# Fitting a minibinder to a death-on-curing toxin

The target is an archaeal death-on-curing family toxin from a type II toxin-antitoxin system.

Target sequence: MTGIKRDVISKHAIIKINKSIGESGVFRDEGILDYVLYNVMRSRGVNRKSAILMVGIAKNHPFVDGNKRTAYESTKVFLSLHGKKLKVKNERTKLDALFRIANGTYNINDVTIWIANHTK

Starting minibinder, 68 residues: MKKIEKVIVLGMRKLDFDSPEADSLYVKIIDSKDEEELKKVLEEALKSTKHEQLKRVIEELIELLEKQ

The predicted pose of the binder on its target:
């Protein structure tokens, strides 16, 4: 399974995810998401790609609202496309991490490790 | 449930509005080790913020912490 990682989550899928969590799917800045997906495409490693996706959405706020939850759920979908399951046992652990990601306490390297620790 | 945990639970719900200032405050709240430190964190944030929505949330959290 060392083939090209061309299974990337689409922009339309991420919009659907923002809607599915109860938000509008409306962008604050669509260019932010375009740049995040470009960086995901250019990076290597599923866990690092996942971290770029999660940080890029949670911290940079491409949507008007729901960016932390959209980041988490989009990353979960992305990992599933690569045969991995992101599984965080309790809500407090998930949200505490998302707030640290959003405020910049966790950088991309920290989030890569965090994802590796919560993925099977 | 301890007062600190009640403040964290309410903060988790009330601070999630995609504001970098609110995100940073929540991280300071969960890093607080006791009620004295938490009260100091909230009071310092109340004095420094210009964000009216955030002021309202901080006041609510302080009230919860000071409740008898």

The target site has two parts. One runs from H61 to R69, passing from a loop into a helix. The other is a helical face bearing R92, L95, D96, F99, R100, A102 and N103. The binder meets them with its first two helices and their connecting loop. Below, residues numbered up to 31 are the binder's, and those from 61 onward are the target's.

All structures and effects here come from computing and comparing predicted interfaces, not from measurement. Each variant is built on, and judged against, the best design so far: the incumbent.

## The two helices

What does E5→D + R13→K + V27→H do? E5 forms a salt bridge with target R92, R13 has no steady partner, and V27 rests against F99 and R100.

Result: The variant is expected to be a much weaker binder, and it cannot be placed reliably on the target. No single substitution can be blamed.

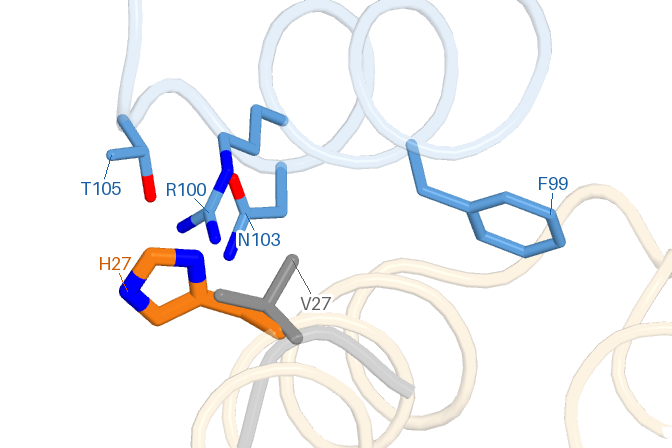
Binder V27→H on the earlier pose near F99 and R100, with the old side chain gray, the new orange and target residues blue. In every panel, a dashed line is a polar contact in that particular model; only those that persist from model to model count as bonds in the text.

How does D23→N fare? On helix 2, D23 pairs with target K68 and touches F99, A102 and N103.

Result: The predicted effect is negative, and the binding mode is uncertain. Asparagine is similar in size but neutral, suggesting that the charge matters.

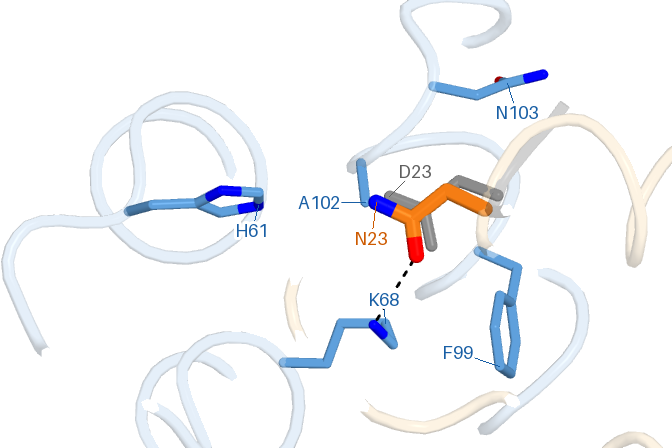
Binder D23→N near target K68, F99 and N103.

What about M12→G + Y26→R + D31→I? M12 touches target L95, Y26 hydrogen-bonds to D96 and lies against F99, and D31 pairs with R100.

Result: This combination underperforms in silico, with no dependable placement. It removes a nonpolar side chain, a ring and an acid, any of which could matter.

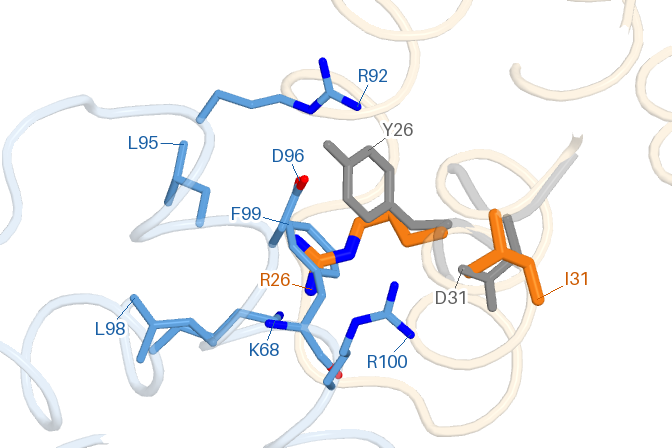
Binder Y26→R and D31→I on the earlier pose, near target D96, F99 and R100.

What follows from P20→N + Y26→K + I30→R? P20 grazes target H61, Y26 engages D96 and F99, and I30 leans on D96.

Result: The set is predicted to be strongly deleterious, leaving the complex unresolved. Positive charges near acidic D96 apparently do not make up for what is removed.

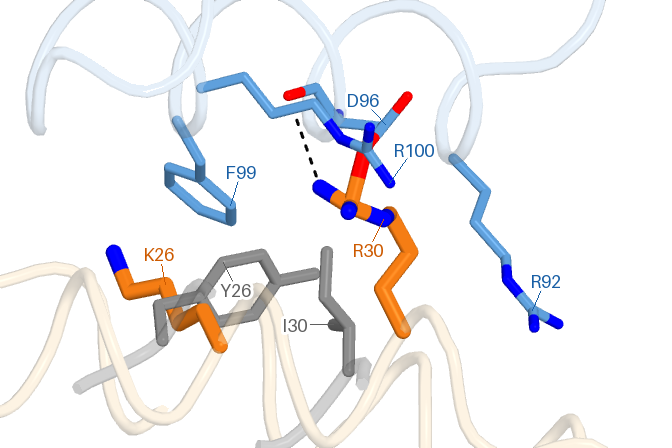
Binder Y26→K and I30→R near target D96 and F99.

## The connecting loop and its neighbours

How does R13→K + D18→E + S24→N compare? R13 lacks a steady contact, and S24 brushes target N103. Loop residue D18 touches H61, pairs with K68, and hydrogen-bonds to N67 and the backbone of G66 and N67, close to acidic D65.

Result: The predicted effect is positive, and all three substitutions enter the incumbent. N24 gains a hydrogen bond to N103, while K13 remains unengaged. E18 keeps the hydrogen bonds and presses against D65, but loses H61 and K68. The new N103 bond may help, though its contribution is not isolated.

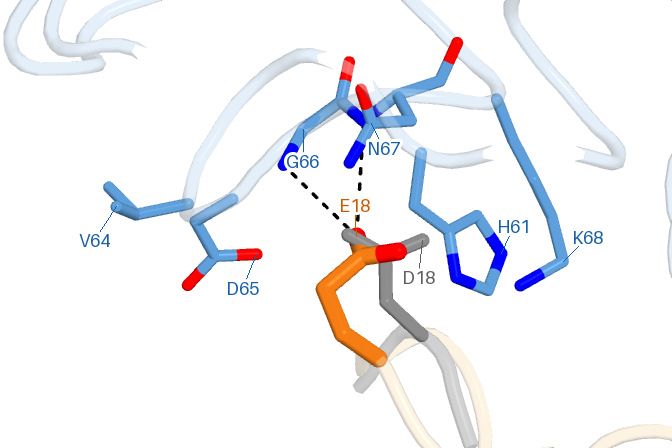
Binder D18→E near target D65, G66, N67 and K68.

What does E18→I do? E18 hydrogen-bonds to target G66 and N67 while sitting against D65.

Result: Much weaker binding is predicted, and no reliable arrangement emerges. Isoleucine avoids the like charge of D65, but its side chain cannot accept hydrogen bonds, probably the greater cost.

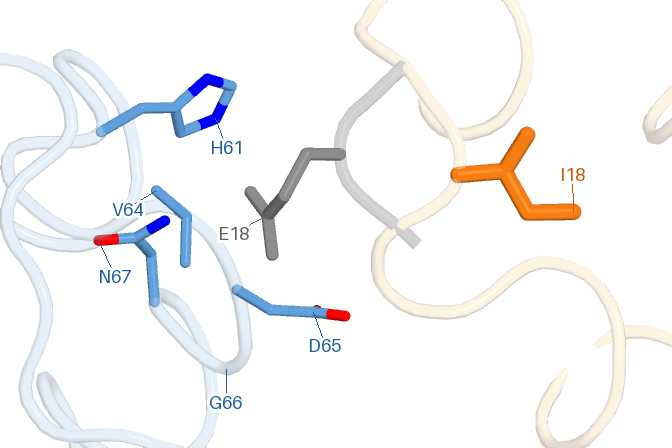
Binder E18→I on the earlier pose, near target D65, G66 and N67.

And E18→D? This shortens the same glutamate, bonded to target G66 and N67, back to the starting residue.

Result: The variant outperforms by a wide margin in silico and becomes the incumbent. D18 keeps the hydrogen bonds and recovers H61 and the K68 salt bridge, although binder M12 loses contact with R92. The shorter acid seems to fit better. The earlier gain therefore likely came from K13, N24 or both, despite E18.

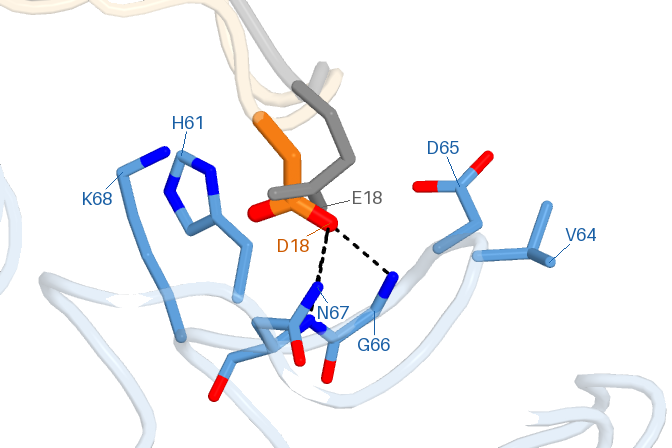
Binder E18→D near target H61, G66, N67 and K68.

## Facing K68, R92 and D96

What happens with D23→Y? In the incumbent, D23 pairs with target K68 and contacts F99 and N103.

Result: The predicted effect is strongly negative, with no trustworthy placement. Tyrosine cannot supply the salt bridge and may be too bulky here.

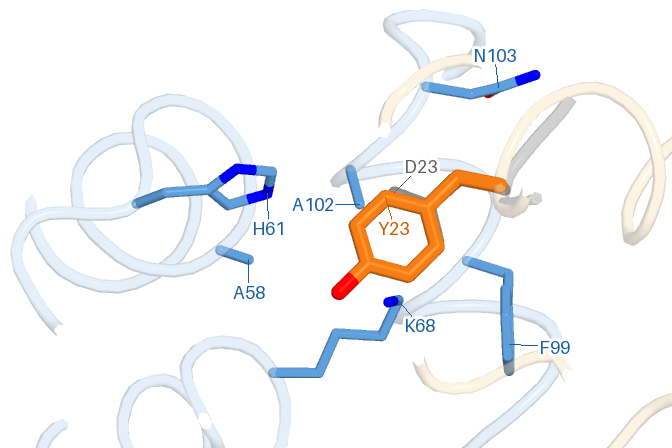
Binder D23→Y on the earlier pose, near target K68, F99 and N103.

Does E5→D matter? In this incumbent, E5 on helix 1 makes no consistent target contact.

Result: The variant underperforms badly in silico. D5 nevertheless forms a salt bridge with target R92, so the contacts do not explain the loss.

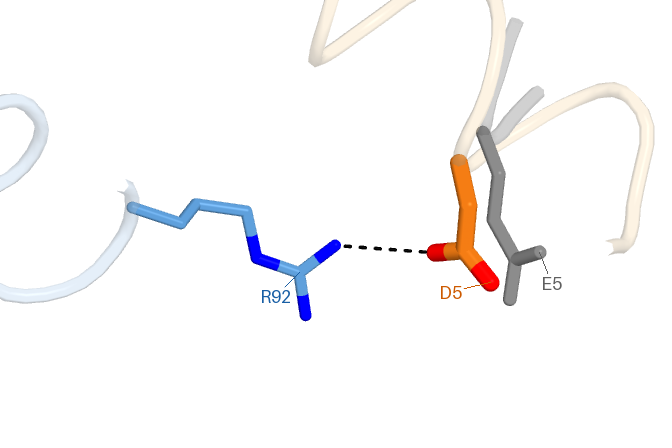
Binder E5→D near target R92.

How does D23→N fare in this background? D23 holds its salt bridge to target K68, alongside F99 and N103.

Result: It is predicted to be highly deleterious. N23 still touches F99, but loses N103 and offers K68 only a hydrogen bond. Together with the other position 23 variants, this suggests that K68 needs a charged partner here.

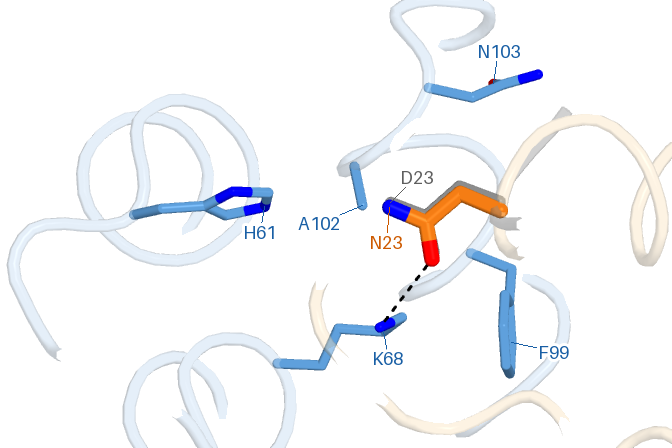
Binder D23→N beside target K68, F99, A102 and N103.

What does Y26→H change? Y26 lies against target D96 and F99 and hydrogen-bonds to D96.

Result: A far weaker binder is expected, and its position is uncertain. Histidine is also aromatic and can hydrogen-bond, but may be too short to serve both partners.

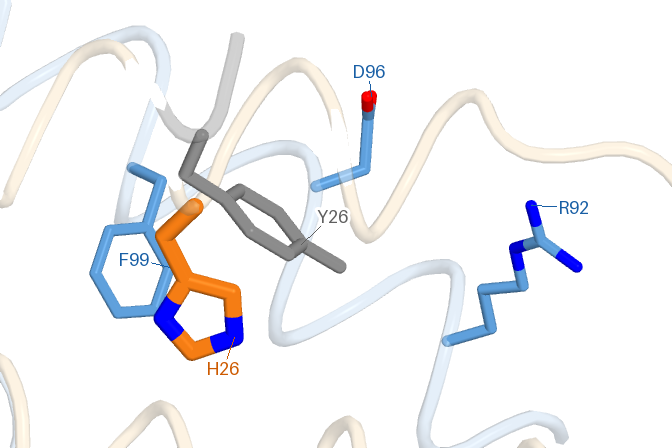
Binder Y26→H near target R92, D96 and F99.

What about D16→A + Y26→D + V27→I? Loop residue D16 pairs with target K68 and R69 and touches F99. Y26 engages D96 and F99, while V27 contacts F99, R100 and N103.

Result: The trio heavily underperforms in silico, without a clear binding mode. Lost salt bridges, an acid facing D96 and extra bulk at position 27 are all possible causes.

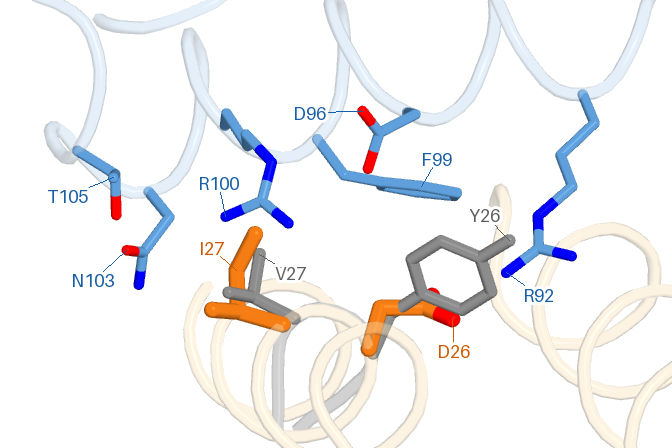
Binder Y26→D and V27→I near target D96, F99 and R100.

## Along the target helix from R92 to N103

What does I30→A do? I30, on helix 2, rests against target D96 and R100.

Result: The substitution is predicted to be beneficial and joins the incumbent. A30 only skims those two residues. Elsewhere, binder M12 gains contacts with R92 and D96, while I8 loses R92 and V27 loses F99. A smaller side chain may let the helices settle better against this charged surface.

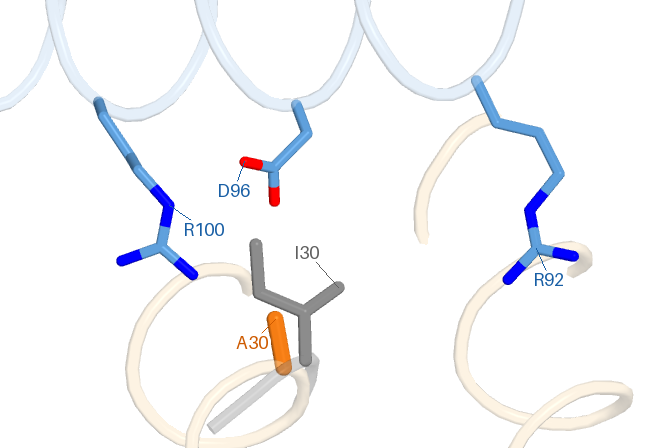
Binder I30→A near target R92, D96 and R100.

How does V27→S compare? V27 now nestles against target R100 and N103.

Result: The predicted effect is large and negative, and the complex is poorly defined. Small, polar serine probably loses the packing that valine offers against the carbon portions of those side chains.

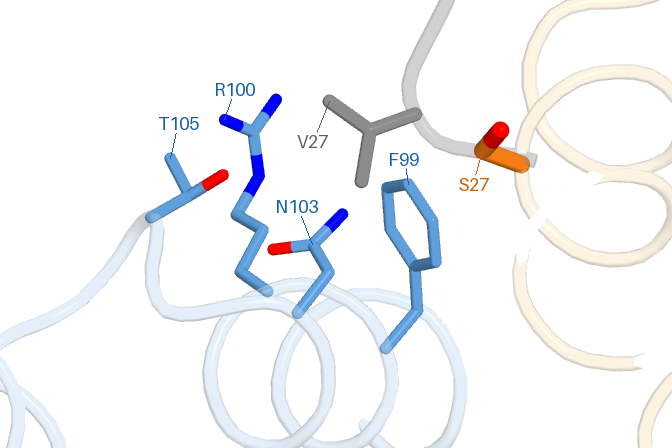
Binder V27→S near target F99, R100 and N103.

And V27→H, replacing the same contact with target R100 and N103?

Result: This variant is expected to be a much weaker binder and has no convincing placement. Histidine is larger and more polar than valine, so both single substitutions point to a preference for a compact, nonpolar residue.

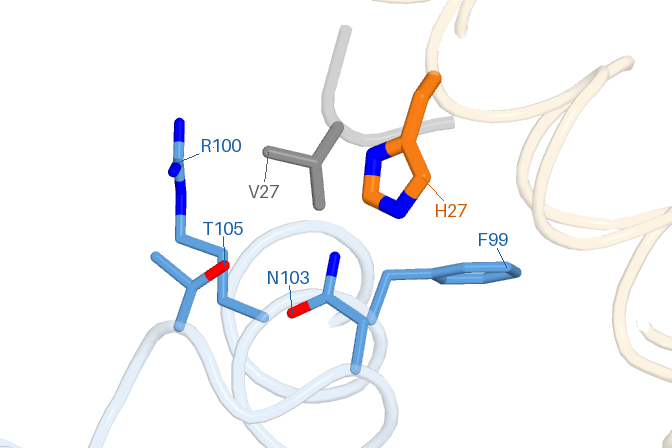
Binder V27→H near target F99, R100 and N103.

What does E5→D do with A30 in place? E5 now makes only glancing contact with target R92.

Result: It is predicted to be roughly neutral, and the incumbent keeps E5. D5 again forms a salt bridge with R92, without evident benefit. Its contacts do not explain why the earlier penalty disappears.

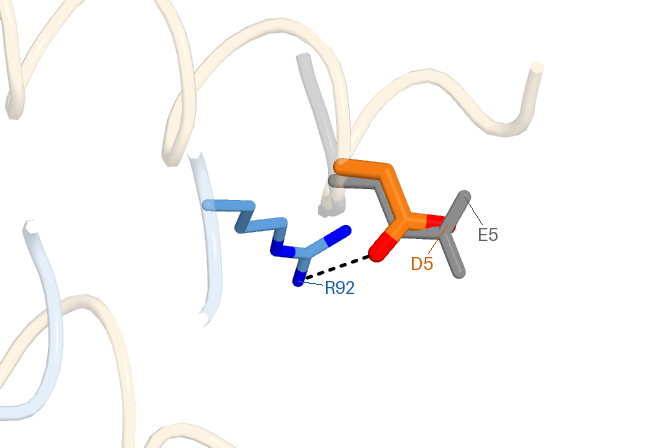
Binder E5→D beside target R92.

What follows from D31→G? On helix 2, D31 forms a salt bridge with target R100.

Result: The variant falls far short of the incumbent in silico. G31 has no lasting target contact. The lost charge pair is the likely cause, and glycine may also loosen the helix.

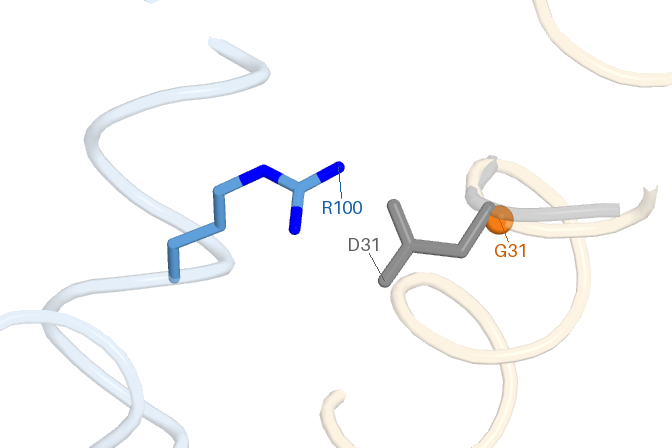
Binder D31→G near target R100.

How about D31→Q, which puts an amide in place of the acid paired with target R100?

Result: The change is predicted to be strongly deleterious, and the binder's placement is unreliable. Glutamine suits helices well, so the missing charge is the simplest explanation shared with glycine.

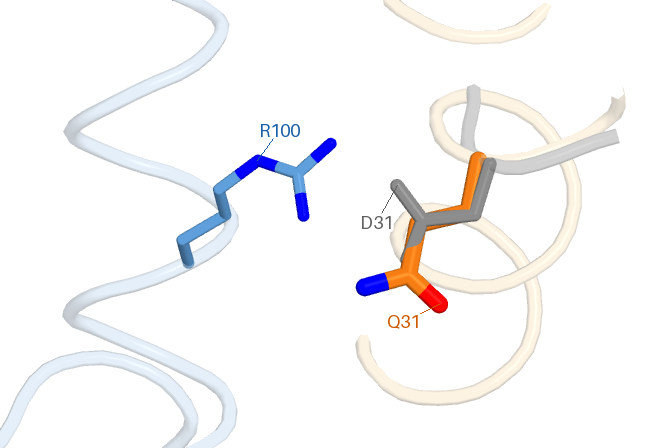
Binder D31→Q on the earlier pose, near target R100.

## The whole interface

The best design carries R13→K + S24→N + I30→A. It is expected to be a much stronger binder than the starting design, and its interface is predicted with confidence.

Final sequence: MKKIEKVIVLGMKKLDFDSPEADNLYVKIADSKDEEELKKVLEEALKSTKHEQLKRVIEELIELLEKQ

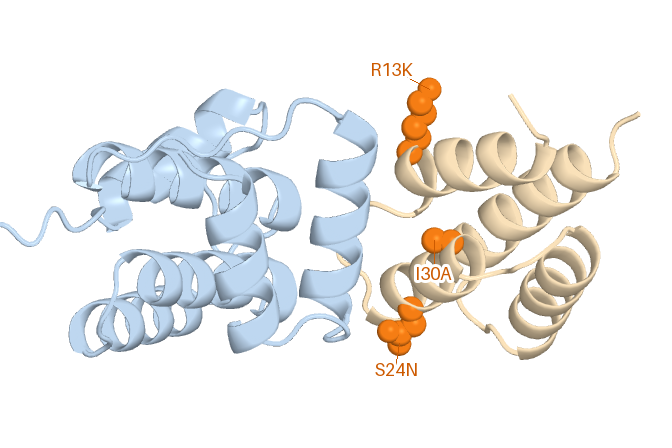
The final complex, with the target pale blue, the binder pale orange and side chains that differ from the start as orange spheres.

The predictions favor acids facing the target's basic residues: binder D16, D18 and D23 around K68, and D31 opposite R100. Position 18 does best as aspartate, which also hydrogen-bonds to the target backbone at G66 and N67. The case for D16 is less direct, since it is never changed alone.

Along the target helix, they favor tyrosine at 26 to span D96 and F99, compact nonpolar valine at 27 against R100 and N103, and small alanine at 30. Asparagine at 24 adds a hydrogen bond to N103, though its benefit cannot be separated from that of K13. Binder V9, M12 and L15 add packing along R92, D96 and F99.

The predictions argue against removing the charge at 18, 23 or 31, lengthening the acid at 18, replacing the tyrosine at 26, or making 27 polar. They also caution against counting on every salt bridge: shortening position 5 creates one with target R92 yet brings no predicted gain.